Student: The target is a bacterial DUF3291 domain-containing protein, with this sequence: MFFISITRLRLRSIWYLPGFLSSNSLSVKQLLVTPGFIAGKELIDKNLVFWTVTVWKTDADMKTFRNSPPHRKAMQKLPLWCDEATYMHWLSEDTEIPAWDAICKRTIAEGKVSKVRHPSKNHPDRNFPAIKWTKTERIFKPKIS

The starting binder is this antibody Fv: VH: QVQLQESGPGLVKPSETLSLTCTVSGFSISNASWHWVRQAPGKGLEWLGVILPTGTTSYNTPFTSRLTISVDTSKNQFSLKLSSVTAADTAVYYCARSFLYGFDHWGQGTLVTVSS VL: EIVLTQSPDFQSVTPKEKVTITCRASQSILSELHWYQQKPDQSPKLLIKHASELDSGIPSRFSGSGSGTDFTLTINSLEAEDAATYYCQQRLKTPVTFGQGTKLEIK

Tutor: All the structures and outcomes here are a model's predictions, and none has been tested experimentally.

Student: Numbering sequentially along each chain, the first variant is heavy S30I. What does it do?

Tutor: Heavy S30, in CDR-H1, only grazes target F2. The mutation is predicted to be harmless but no help, so the starting design remains the parent. Isoleucine finds no steady contact, which probably leaves its extra nonpolar surface unused.

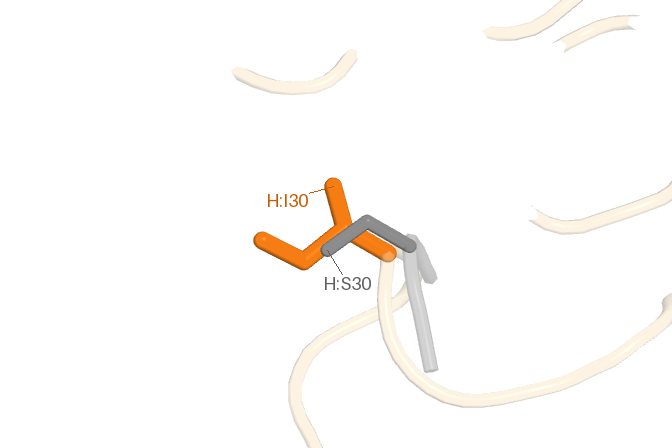
Heavy S30I, with the old side chain gray and the new one orange; target residues, blue in the close-ups, are too distant to appear here. These views use one predicted model apiece and draw its polar contacts as dashes; the description keeps to bonds found in a majority of the models.

Student: What about heavy N31L, next door?

Tutor: The asparagine hydrogen-bonds to target K57. With leucine, predicted affinity rises sharply, and this variant becomes the parent. Leucine gives up that bond and only brushes target K57 and T95, while heavy Y101 gains packing against target I97. A nonpolar residue may cost less to remove from water here, or help neighboring loops settle, but such modest contacts do not fully explain the gain.

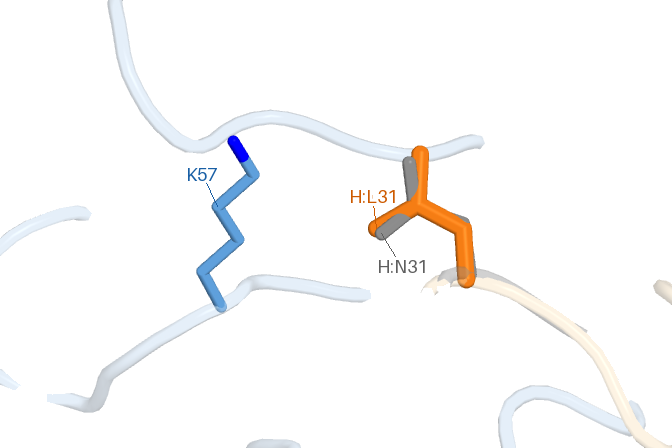
Heavy N31L, shown with target K57.

Student: How does light D55E compare with that parent?

Tutor: Light D55 sits in CDR-L2 with no lasting contact to the target. Predicted affinity is about the same, and the aspartate stays. Glutamate keeps the charge and adds a methylene group but still reaches no partner, so the interface presumably sees little difference.

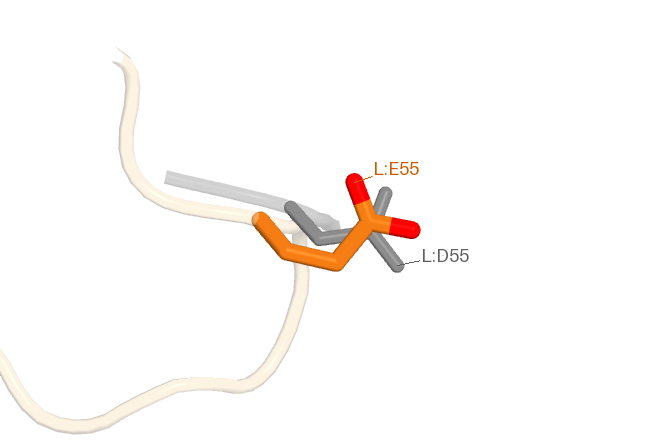
Light D55E, with no target residue near enough to draw.

Student: And light H50I, in the same loop?

Tutor: The histidine hydrogen-bonds to the backbone of target I97 and lies against target P98 and A99. This variant is predicted to bind far worse and is dropped. The model cannot place it confidently, so its contacts are unknown. Isoleucine's side chain cannot form a hydrogen bond, and its branched shape may be a poor substitute for a flat ring against proline.

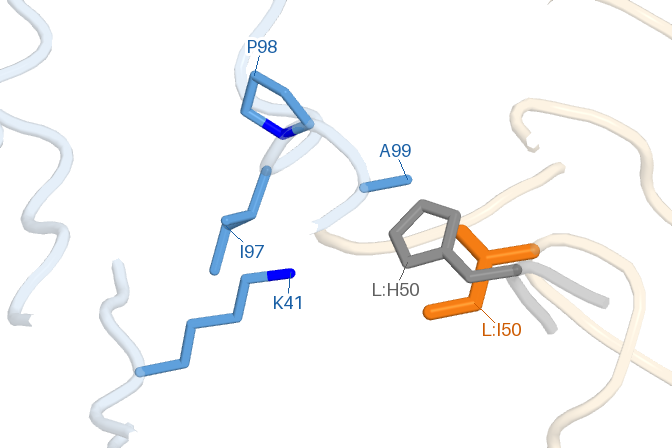
Light H50I, with target K41, I97, P98 and A99.

Student: What happens with heavy S33Y?

Tutor: In the parent, this CDR-H1 serine makes only glancing contact with target D94. Predicted affinity falls steeply, so serine is kept. No reliable binding arrangement emerges for the variant. My inference is that a large aromatic ring does not fit where the small serine sits.

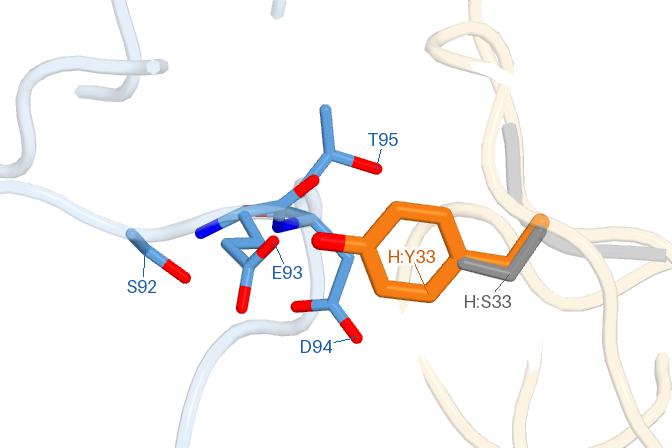
Heavy S33Y laid onto the parent's pose, with target S92, E93, D94 and T95.

Student: Moving to CDR-H3, what does heavy Y101L do?

Tutor: The tyrosine rests against target K41, I97 and I139. The leucine variant is expected to be a much weaker binder and is set aside. Its position on the target is uncertain. Leucine is hydrophobic, but it probably lacks the reach and broad face needed to span those isoleucines and the lysine's carbon chain.

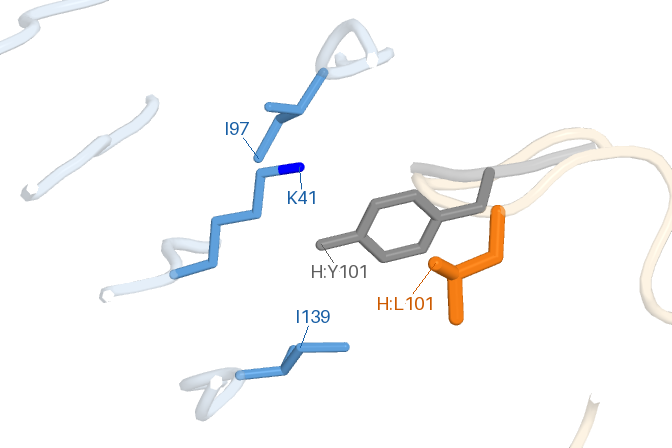
Heavy Y101L among target K41, I97 and I139.

Student: Suppose heavy position 31 changes again, with L31S?

Tutor: The parent's leucine lightly touches target K57 and T95. By the model, the serine variant is far less likely to bind, so leucine stays. There is no trustworthy structure to inspect, but serine and asparagine are both polar and both fare much worse than leucine. That suggests nonpolar bulk matters here.

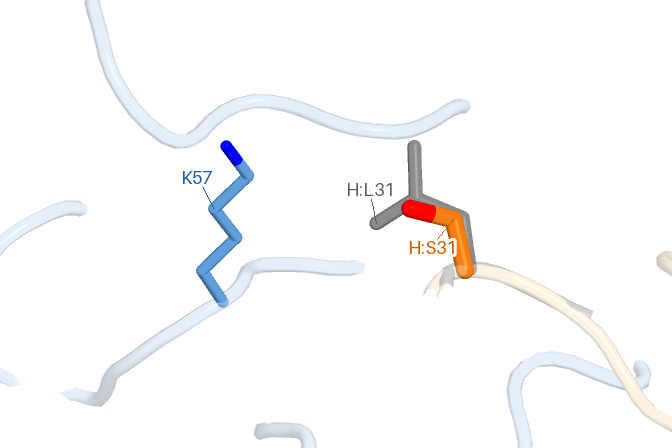
Heavy L31S overlaid on the parent's pose, with target K57.

Student: What does the model make of heavy S58E?

Tutor: Heavy S58, in CDR-H2, has no steady partner on the target. The mutation is predicted to be helpful, and the new parent carries it along with heavy N31L. Glutamate has no steady partner either, so the contacts do not explain the gain. A longer-range effect of the added charge is possible, but that is a guess.

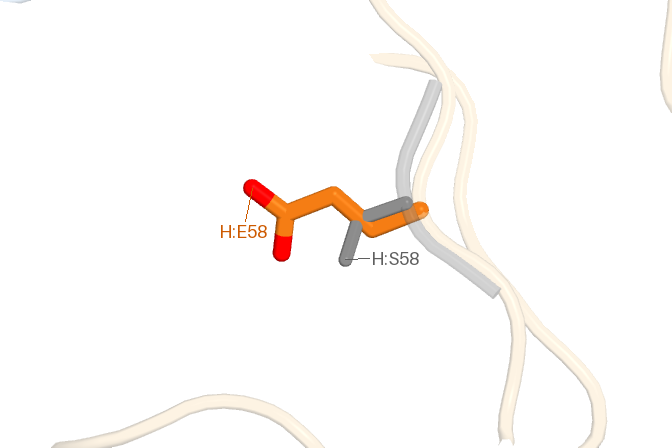
Heavy S58E, with no target residue within drawing distance.

Student: How does heavy L31R fare?

Tutor: In this parent, the leucine skims target F2, K57 and T95. Arginine is predicted to be very harmful and is not kept. The model settles on no dependable complex. A positive charge near target K57 may be repelled, though the simpler reading, which also covers asparagine and serine, is that this position prefers a nonpolar side chain.

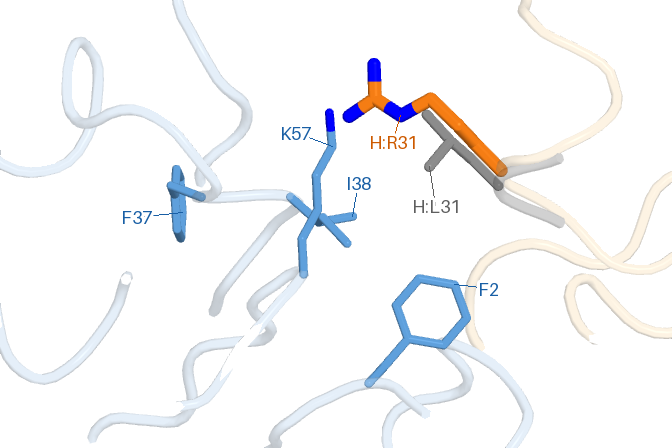
Heavy L31R laid onto the parent's pose, with target F2, F37, I38 and K57.

Student: And heavy L100Y?

Tutor: This CDR-H3 leucine nestles against target A39, T95 and I97, and its backbone hydrogen-bonds to that of I97. Predicted affinity falls a long way, so the parent keeps leucine. Tyrosine preserves the backbone bond and the A39 contact, but trades packing with T95 and I97 for target K141. Light L30 also picks up target K105. The ring seems too large for the leucine's niche, and the new contacts apparently do not compensate.

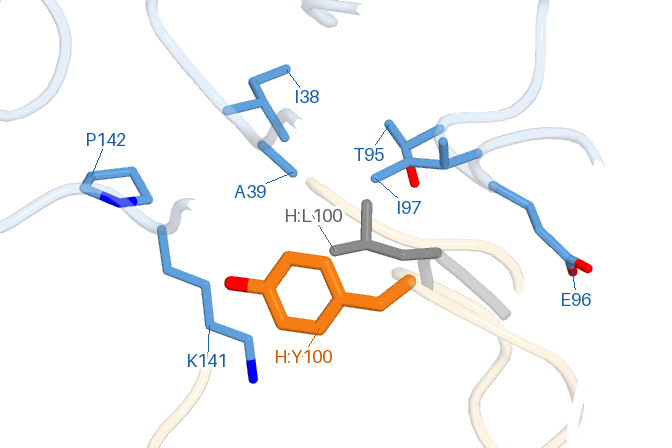
Heavy L100Y, with target residues including A39, T95, I97 and K141.

Student: Back on the light chain, what about S52Q?

Tutor: Light S52, in CDR-L2, just reaches target T134. The variant is predicted to bind about as well as the parent, which stays as it is. Glutamine does form a hydrogen bond to T134. That bond may only repay the cost of shedding water and holding a flexible side chain still.

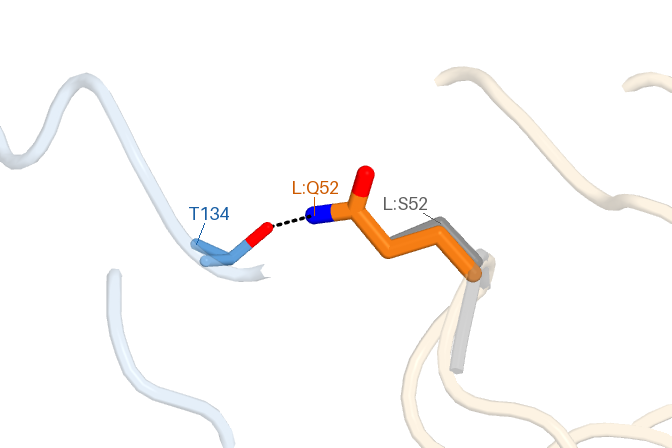
Light S52Q beside target T134.

Student: What does heavy S33Y do now that the parent carries heavy S58E?

Tutor: The serine still only grazes target D94. Once more the variant is expected to be a far weaker binder, and it is dropped. It again lacks a convincing placement, suggesting that the CDR-H2 mutation does nothing to make room for the ring.

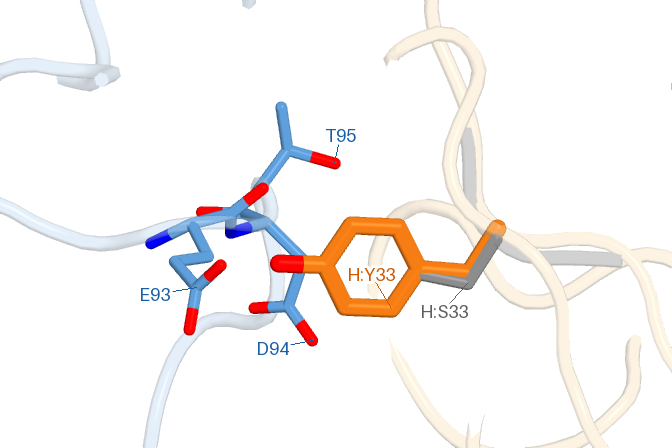
Heavy S33Y overlaid on the current parent's pose, with target E93, D94 and T95.

Student: And methionine there, heavy S33M?

Tutor: It replaces the same serine at the edge of target D94. Predicted affinity falls heavily, so serine stays. The model cannot say with confidence how this variant sits. Since both a flexible chain and a rigid ring do badly, size is the likely problem, although losing serine's short-reach hydroxyl could contribute.

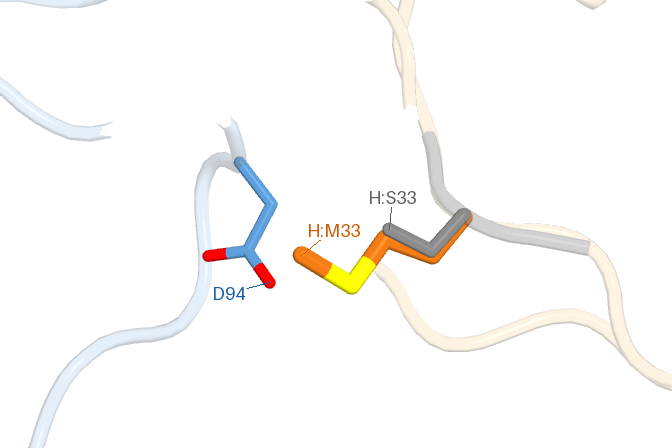
Heavy S33M laid onto the parent's pose, with target D94.

Student: What comes of light S52R?

Tutor: The serine has only its faint contact with target T134. The mutation is predicted to be harmless, without a gain, and is not carried forward. Arginine touches T134 just as faintly. With serine, glutamine and arginine all comparable, this position probably has open solvent around it.

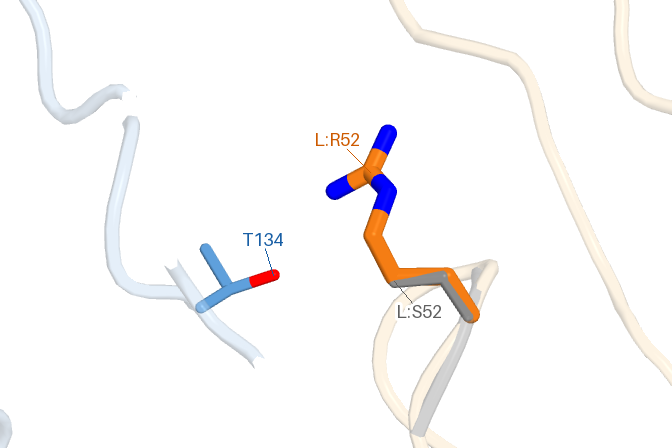
Light S52R beside target T134.

Student: How about heavy Y101F?

Tutor: The tyrosine lies against target K41, I97 and I139. Predicted affinity holds about level, and the parent retains tyrosine. Phenylalanine keeps all that packing, although heavy F99 loses its backbone hydrogen bond to target T95. Set beside the leucine result, this suggests that the aromatic ring does the work and the hydroxyl is dispensable.

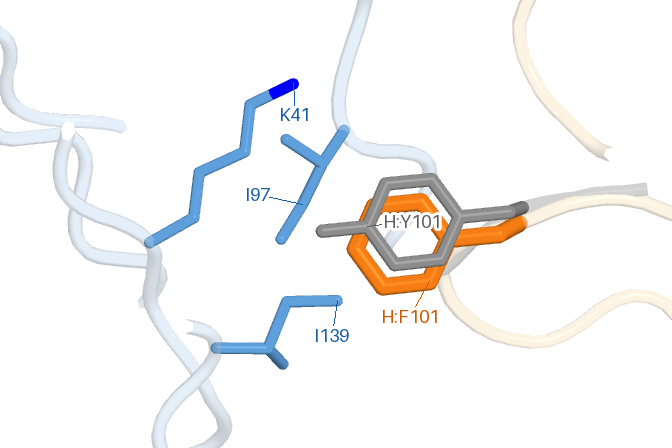
Heavy Y101F among target K41, I97 and I139.

Student: What does light E53S do?

Tutor: Light E53, in CDR-L2, sits close to target E137, which is also negatively charged. The variant is predicted to bind better and becomes the parent. Serine hydrogen-bonds to E137, so the likely reason is that a repulsion gives way to a favorable polar contact. This variant cannot separate the value of removing the charge from that of adding the bond.

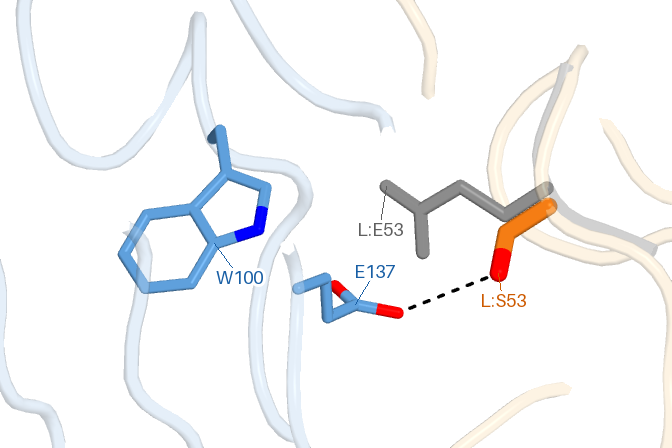
Light E53S, with target W100 and E137.

Student: Which design is best overall?

Tutor: The one combining heavy N31L, heavy S58E and light E53S, which is predicted to bind far better than the start and has a confidently modelled interface. Its sequence is: VH: QVQLQESGPGLVKPSETLSLTCTVSGFSISLASWHWVRQAPGKGLEWLGVILPTGTTEYNTPFTSRLTISVDTSKNQFSLKLSSVTAADTAVYYCARSFLYGFDHWGQGTLVTVSS VL: EIVLTQSPDFQSVTPKEKVTITCRASQSILSELHWYQQKPDQSPKLLIKHASSLDSGIPSRFSGSGSGTDFTLTINSLEAEDAATYYCQQRLKTPVTFGQGTKLEIK

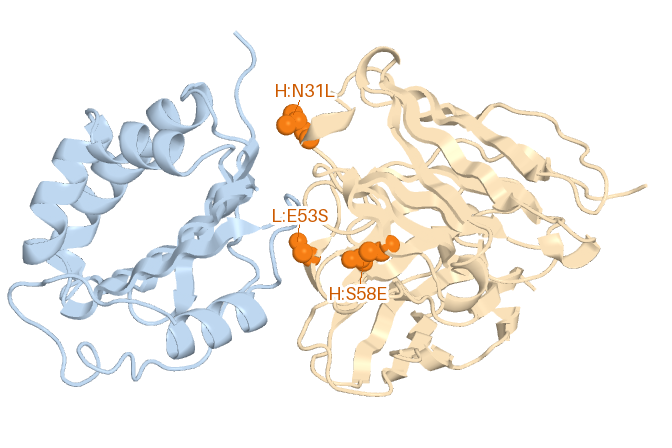
The whole final complex, with the target pale blue, the binder pale orange and the side chains that differ from the start as orange spheres.

Student: So what does this target want from a binder?

Tutor: The predictions favor a grip along the target loop from E93 to A99 and the residues around it. CDR-H3 supplies the nonpolar center: heavy F99 against target I38 and T95, a leucine at heavy 100 against target A39 and I97, and an aromatic ring at heavy 101 against target K41, I97 and I139. Histidine is favored at light 50, where it both packs and bonds to the target's backbone.

Polar contacts surround that center. Heavy T54 and T56 hydrogen-bond to target E93, light S31 to target D101, and light E32 to the backbone of target A99, while light R91 forms salt bridges with target D94 and E96. No variant tests those binder residues or heavy F99, so their importance is inferred from the modelled structure.

At the edges, the predictions favor nonpolar leucine at heavy 31, small serine at heavy 33, uncharged serine at light 53 and, for unclear reasons, glutamate at heavy 58. Heavy 30, light 52 and light 55 are indifferent to the mutations tried. The predictions argue against bulk at heavy 33, tyrosine at heavy 100, polar or charged residues at heavy 31, losing the ring at heavy 101 or light 50, and a negative charge facing target E137.